A tyrosine on one helix of the target, a GAF domain-containing protein from Deinococcus, was the most distinctive residue of this site. Leucines, a methionine and an alanine continued the nonpolar surface along that helix, and nearby loops added aspartates, a histidine and an arginine.

Target sequence: MSTAPRPENEYARLMALAQYGILDTVPEESFDRLVRLASHVLQTPAAYLNFVDGHRQWSKAAAGASPVETPLSESMCAWTITQDTPMVVEDTQQDPRFCDYPMVTGQPHIRMYAGAPLITPSGHRIGTLCVTDTQVHPLSDTDLQTLQDLAALVVTEA

The starting design, a 93-residue minibinder: GVSVDGEDNKFVVKLKTPKKLFSKAKTLASALIYAKGYELEDGKLKAKDVNYSKPKNKDDGVNFYLKYPSEESKKKAKEAAEELKEFLKENLN

In silico complex, binder last:
Amino acid sequence: MSTAPRPENEYARLMALAQYGILDTVPEESFDRLVRLASHVLQTPAAYLNFVDGHRQWSKAAAGASPVETPLSESMCAWTITQDTPMVVEDTQQDPRFCDYPMVTGQPHIRMYAGAPLITPSGHRIGTLCVTDTQVHPLSDTDLQTLQDLAALVVTEA
Amino acid sequence: GVSVDGEDNKFVVKLKTPKKLFSKAKTLASALIYAKGYELEDGKLKAKDVNYSKPKNKDDGVNFYLKYPSEESKKKAKEAAEELKEFLKENLN
């Protein structure tokens, strides 16, 4: 089971995240709306707005599923924040990083993941807007651009 | 306030702060511990001679734990705890 490497300049990234004051706050409709829109437009059964803290991935909002808290050793979003562009896993069972993750081998049996990093104005990747499916679900370049655009709107809202 | 207590194989940084700042304090602590060159292992931040375990909420604050496996690492753990104390005092506002 592979654990995501920490992003470059993790100190600055965590300092940026801390300043938003978003972790462990109550649900807010403005974020719930954006997550629902991601699920609807990309036609996936689930979508999440996740922030990647020093010890965990934490869900601010979710559509089609309950918000979750995940250790970083089991976090696909921790991999997504290592890059500026969306990360797409076309089939988790065929990906050596993820095929043994609990959410793949057990409930909810995730088969597809696509995540766009939440990039602050200063360039720090503090979390993800992601979509998942329990079946293989191809996404077009247009779908990925939409996910990335919605992620940018999330950052504006935060 | 913030204080540092020594206990059996660890130093505990005890932060008193309003509950709304608990999460910010934990993220700030992670930032500092990462700057000291620790690596993630099984969802925990570790170095070979000082272990930073998951912080724990208390009624009026948060406790942070810096464990040391040997007397050789005790000085490093104390220095990390004192630095974390000062860092939280400076940055939590």

All structures and binding effects here were computed, and only experiments could confirm them.

The binder's first helix supplied most of the starting interface, with residues from S23 to A35 lying along the target's Y11, L14, M15 and A18 and the neighbouring loops. F87, on the binder's second helix, met target Y11 and M15, while binder Y52 reached target H55 from a strand. Each round mutated the current lead, initially this design, and was judged against it.

## Round 1: positions 30 and 31

Mutating S to T at position 30 and A to L at position 31 was predicted to impair binding severely. In the binder's first helix, S30 had hydrogen-bonded to target H55, and A31 had nestled against target Y11, L14 and M15. The variant could not be placed reliably on the target. Both side chains grew, which suggested crowding, but this round could not separate their effects. Neither was kept.

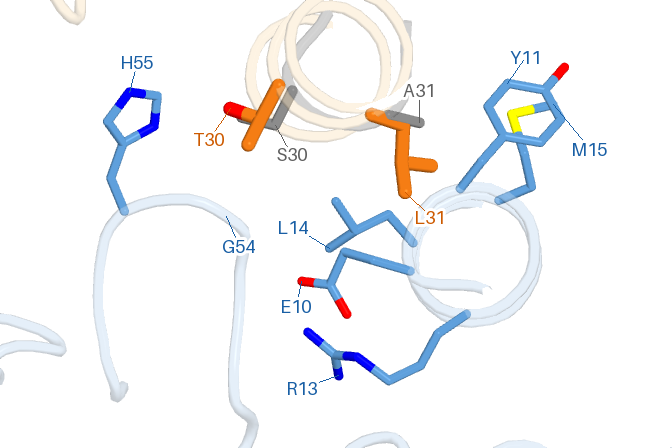
S30T and A31L laid onto the earlier pose near target Y11, L14, M15 and H55, with old side chains gray, new ones orange and target residues blue. Here and below, any dashes link polar atoms that lie close in one sampled model; a bond that most other predictions lack is treated as absent in the text.

## Round 2: position 31

A to V at position 31, on its own, was expected to reduce affinity sharply. No dependable binding mode remained. Valine is nonpolar like target L14 and M15, but it branches close to the backbone, and the space that held alanine's methyl group was probably too shallow for it. The lead kept A31.

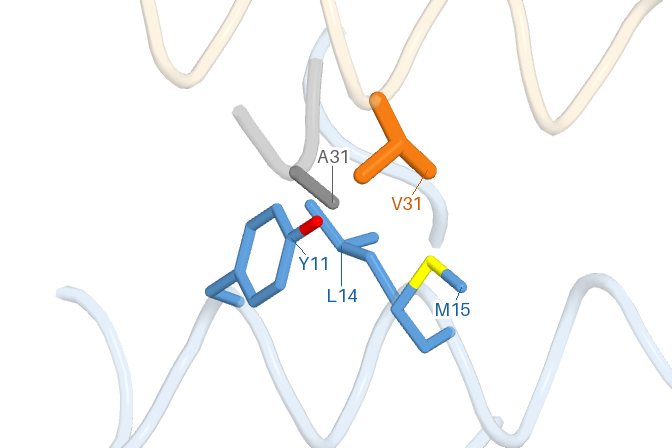
A31V with target Y11, L14 and M15.

## Round 3: positions 42 and 45

Predicted binding was essentially unchanged by D to K at position 42 and L to V at position 45. Binder D42, in a loop, had only grazed target S73, and L45, on a strand, had only grazed target H55. Neither replacement made a lasting contact, and binder Y52 also lost its contact with H55. These peripheral interactions seemed to contribute little, and the lead stayed as it was.

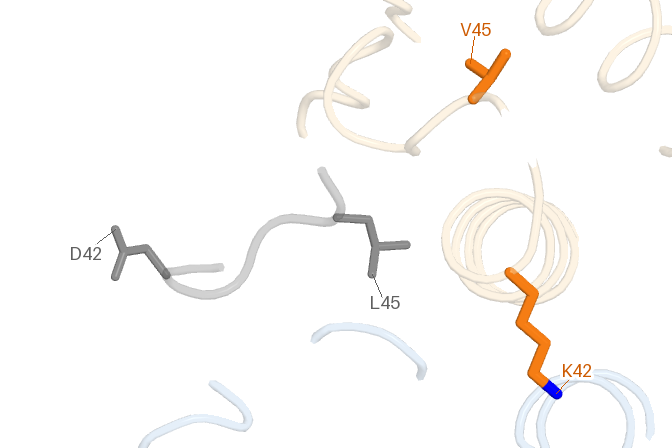
D42K and L45V, with the old binder laid onto the new pose and no target residue near enough to draw.

## Round 4: position 31

With A to D at position 31, binding was predicted to be greatly impaired. Alanine's fit against target Y11, L14 and M15 gave way to an uncertain complex. Aspartate adds bulk and a charge that is costly to remove from water, and both probably suited this nonpolar patch poorly. It was discarded.

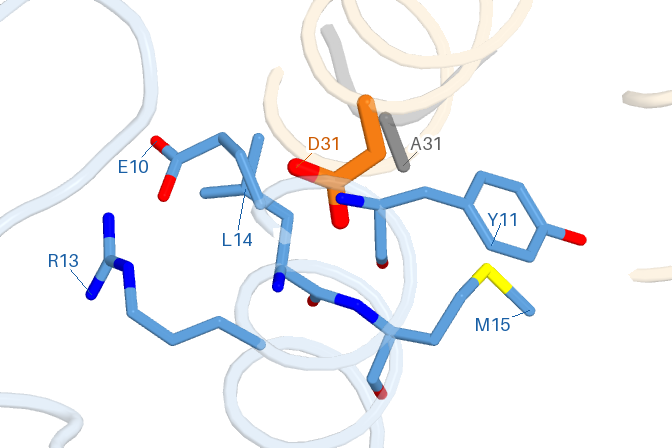
A31D laid onto the earlier pose beside target E10, Y11, L14 and M15.

## Round 5: position 30

S to N at position 30 was expected to reduce affinity substantially. Asparagine hydrogen-bonded to target D53 instead of H55, and binder K24 gained a hydrogen bond to target Q19. However, binder S23 lost its contacts with target L23 and D24, including the hydrogen bond to D24. The longer side chain may have nudged that end of the helix away from the target. The lead retained S30.

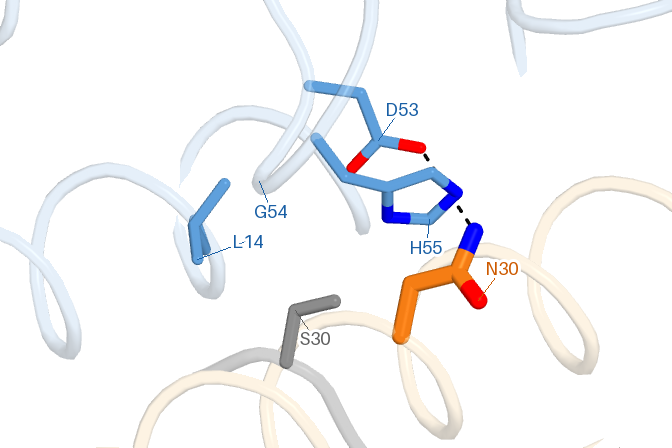
S30N with target L14, D53, G54 and H55.

## Round 6: positions 31 and 34

Combining A to V at position 31 with Y to R at position 34 was predicted to impair binding heavily. Binder Y34, a turn along the helix from A31, had rested against target R6 and E10 and hydrogen-bonded to R6. The variant had no trustworthy pose. Arginine might pair with E10 or be repelled by R6, but V31 alone had already been enough for such a result, so its effect remained unknown. Both mutations were dropped.

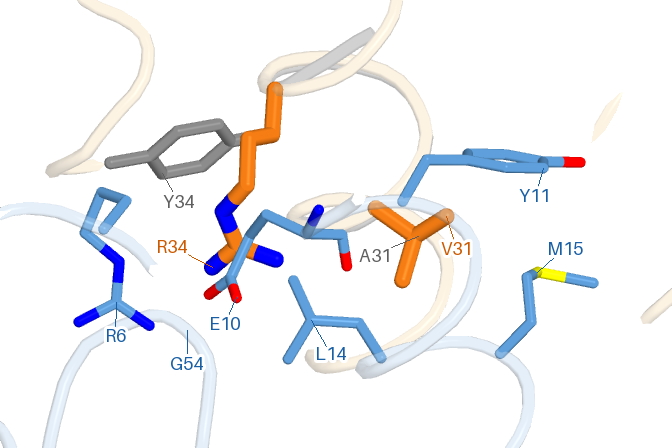
A31V and Y34R laid onto the earlier pose near target R6, E10, Y11, L14 and M15.

## Round 7: positions 24 and 27

A large loss of affinity was expected from K to Y at position 24 together with T to S at position 27. Binder K24 had leaned on target A18, while T27 had touched target L14, L17, A18 and D53 and hydrogen-bonded to D53. No convincing complex formed. Serine keeps threonine's hydroxyl but lacks its methyl group, and tyrosine brings a bulky ring. Either could have been responsible, and neither was adopted.

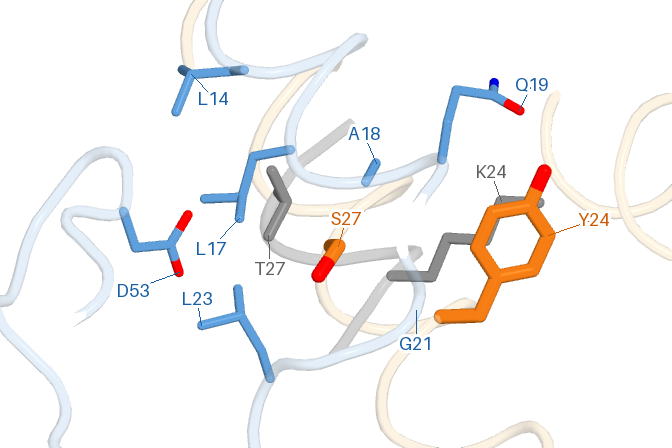
K24Y and T27S with target L14, L17, A18, Q19 and D53.

## Round 8: positions 30 and 87

S to Y at position 30, paired with F to Y at position 87, was predicted to impair binding markedly. Binder Y30 lay against target G54 and H55 without serine's hydrogen bond. Binder Y87 hydrogen-bonded to target Y11 but lost phenylalanine's contact with M15. Elsewhere, binder Y34 gained contact with target L14 and a hydrogen bond to the G54 backbone, while binder T27 parted from target L17 and binder Y52 from H55. The larger side chains may have disturbed the fit more than the new bonds repaid. The lead was unchanged.

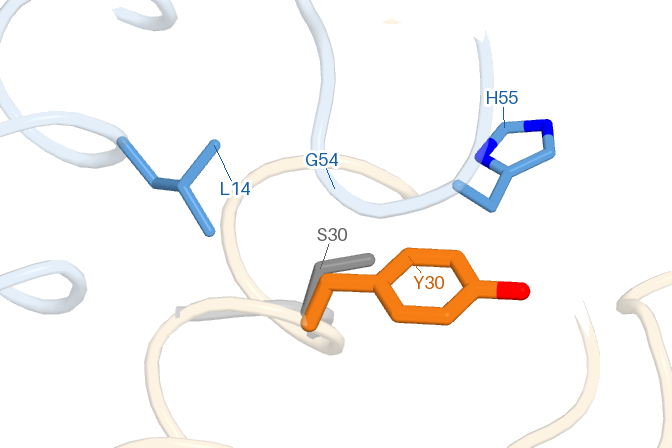
S30Y with target L14, G54 and H55.

## Round 9: position 40

L to Y at position 40 left expected affinity about the same. From its strand, binder L40 had brushed target R6 and L72, and tyrosine made no persistent contact. This edge position apparently had little to lose, and leucine stayed.

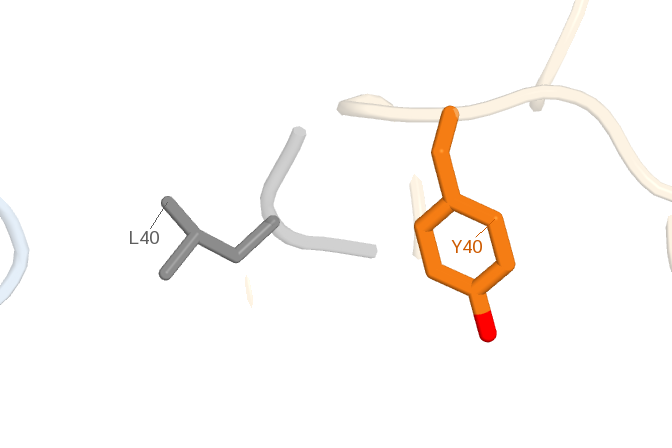
L40Y, with the old binder laid onto the new pose and no target residue within drawing range.

## Round 10: position 31

By itself, A to L at position 31 was predicted to impair binding severely. Alanine's contacts with target Y11, L14 and M15 again gave way to an unreliable pose. Leucine favors helices and nonpolar surroundings, so size was the likely problem. This mutation, also rejected, was sufficient to account for round 1, leaving the effect of T30 unknown.

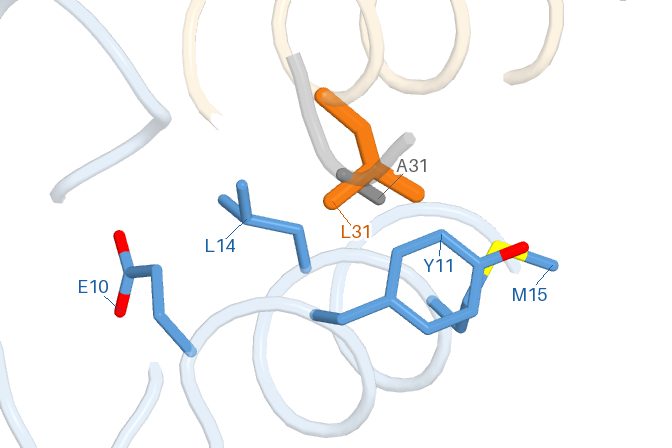
A31L with target E10, Y11, L14 and M15.

## Round 11: position 24

Affinity was expected to fall steeply with K to L at position 24. Leucine still touched target A18, and binder Y34 gained contact with target L14. But binder T27 lost its close fit against target L17 and D53, and binder L28 no longer met A18. A branched side chain may have seated the helix less well than flexible lysine did. K24 remained.

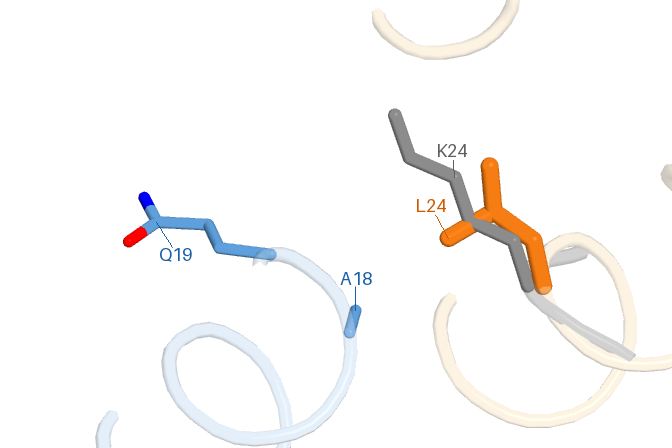
K24L with target A18 and Q19.

## Round 12: positions 31 and 42

A to E at position 31 with D to S at position 42 was predicted to impair binding drastically. The variant found no credible position on the target. Binder D42 had been marginal, whereas glutamate brought length and charge to alanine's place against target Y11, L14 and M15. Given the other results at position 31, glutamate was the likelier cause, though it was not tested alone. The pair was set aside.

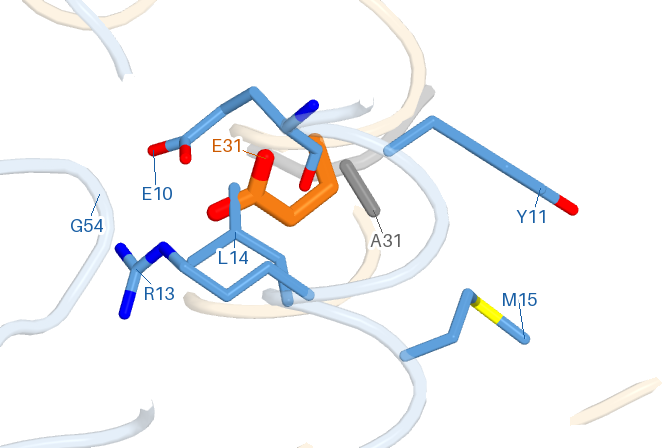
A31E laid onto the earlier pose beside target E10, Y11, L14 and M15.

## Round 13: position 87

F to H at position 87 was predicted to improve binding. Histidine kept phenylalanine's contacts with target Y11 and M15. Binder N91, a turn further along the second helix, now met M15, and binder Y34 reached target G54. The smaller, more polar ring may have let this helix settle closer. Target H55 lost both its hydrogen bond with binder S30 and its contact with binder Y52, so neither appeared essential. This variant became the current lead.

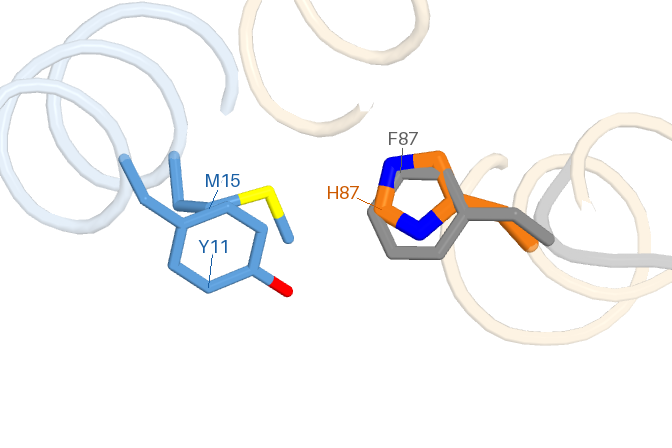
F87H with target Y11 and M15.

## Round 14: position 30

S to V at position 30 was expected to reduce affinity greatly. In the current lead, serine only skimmed target L14, G54 and H55. With valine the binder shifted, bringing position 30 against target A18. Binder T27 lost target L17, and binder Y34 lost its hydrogen bond to target R6 and its contact with G54. As with asparagine, a side chain larger than serine seemed to displace the helix, so S30 was kept.

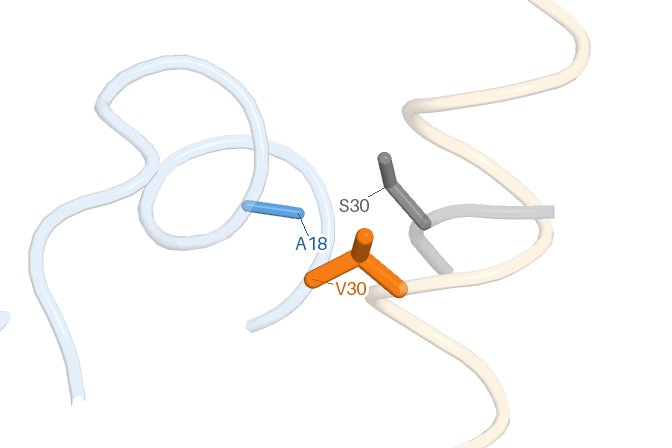
V30 of the S30V variant beside target A18, with the old binder laid onto the new pose.

## Round 15: positions 87 and 91

Reverting H to F at position 87 while mutating N to Q at position 91 was predicted to impair binding. Binder F87 touched target M15 but not Y11, and Q91 only grazed M15, where asparagine had sat closely. Round 13 suggested that the reversion explained at least part of the loss, while glutamine's share was unclear. The lead kept H87 and N91.

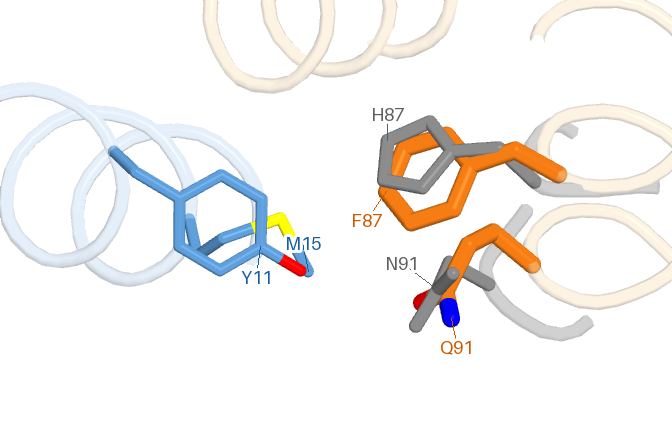
H87F and N91Q with target Y11 and M15.

## Round 16: position 87

H to Y at position 87 was expected to reduce affinity sharply. Histidine had met target Y11 and M15, but the tyrosine variant had no dependable pose. The order of preference here, histidine, then phenylalanine, then tyrosine, was consistent with limited room for the ring. It also suggested that Y87 had contributed to the loss in round 8. Histidine stayed.

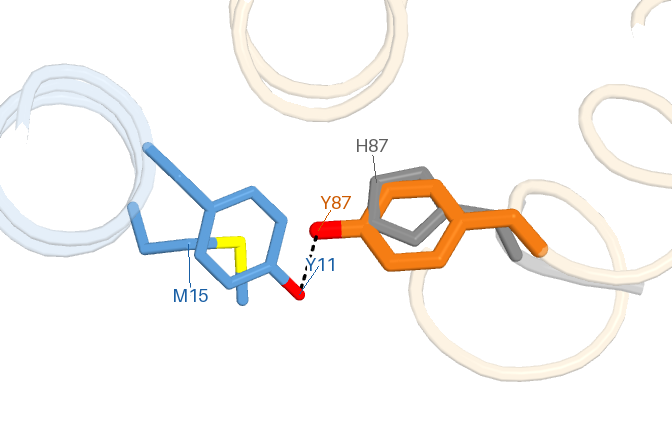
H87Y with target Y11 and M15.

## Round 17: positions 35 and 80

Together, A to R at position 35 and A to V at position 80 were predicted to improve binding. On the first helix, binder R35 maintained alanine's contact with target Y11, and its long side chain could plausibly cover more of the ring. Position 80, on the second helix, had no lasting target contact with either residue, so any effect there was probably indirect. Binder Y34 lost its hydrogen bond to target R6. The contacts did not clearly explain the gain, and neither mutation could be credited alone. Both entered the current lead.

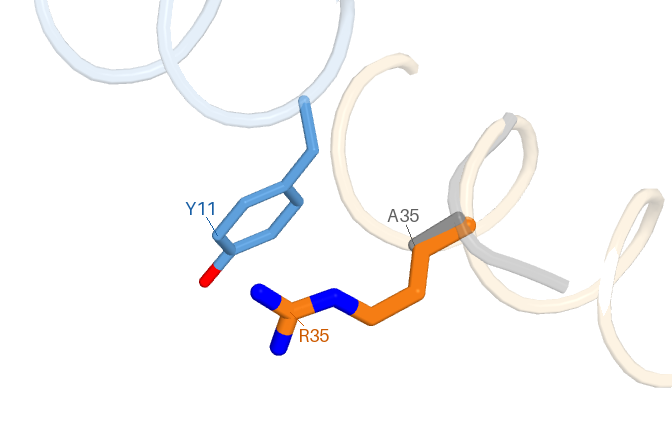
A35R with target Y11.

## Round 18: position 54

K to F at position 54 was expected to enhance affinity. Lysine in this binder loop had not engaged the target consistently, whereas phenylalanine rested against target H55. An aromatic ring suits the flat face of a histidine, and this contact probably outweighed the loss of the one between binder H87 and target Y11. The mutation was carried forward.

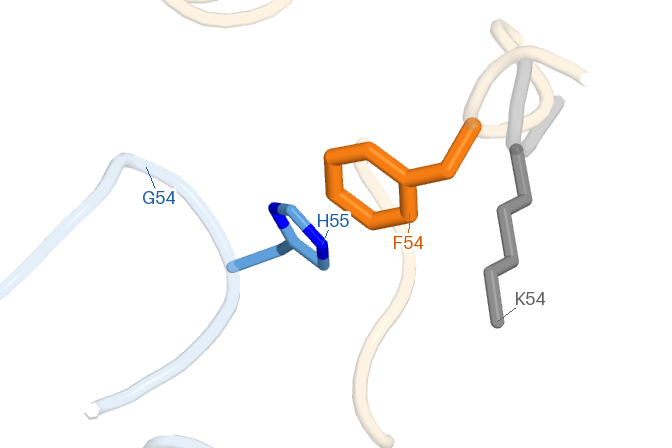
The binder's K54F mutation with target G54 and H55.

## What the predictions favor

The round 18 design was the best overall, carrying A35R, K54F, A80V and F87H. Its interface was modelled with confidence, and its predicted binding was far better than that of the starting design.

Final sequence: GVSVDGEDNKFVVKLKTPKKLFSKAKTLASALIYRKGYELEDGKLKAKDVNYSFPKNKDDGVNFYLKYPSEESKKKAKEVAEELKEHLKENLN

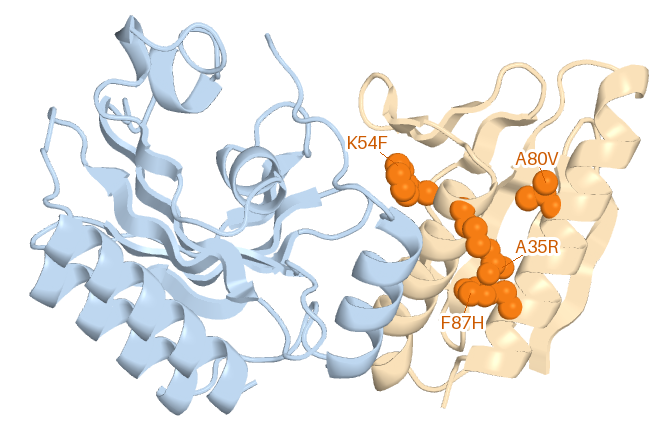
The final complex, with the target pale blue, the binder pale orange and side chains that differ from the start as orange spheres.

The predictions favored a binder helix lying close along the target's Y11, L14, M15 and A18, with small side chains at its centre. Binder position 31 needed alanine, since every larger residue tried, nonpolar or acidic, left no reliable pose. Position 30 did best with serine, even without its hydrogen bond, and position 24 with lysine.

Several retained binder residues also carried the final interface, although none was tested alone. S23 hydrogen-bonded to target D24, T27 combined nonpolar contacts with a hydrogen bond to target D53, and L28 covered target M15 and A18. Y34 lay against target R6, E10 and L14 and hydrogen-bonded to the G54 backbone.

The predicted gains came around this core. They favored a compact histidine at binder position 87, with N91 beside it on target M15, and phenylalanine at binder position 54 against target H55. Binder R35, introduced together with V80, hydrogen-bonded to target Y11 in the final model. The mutations at binder positions 40, 42 and 45 that left the core intact made little difference. The predictions argued against extra bulk at positions 30 and 31, leucine at 24, tyrosine at 87, and new hydrogen bonds gained at the expense of the helix's close fit.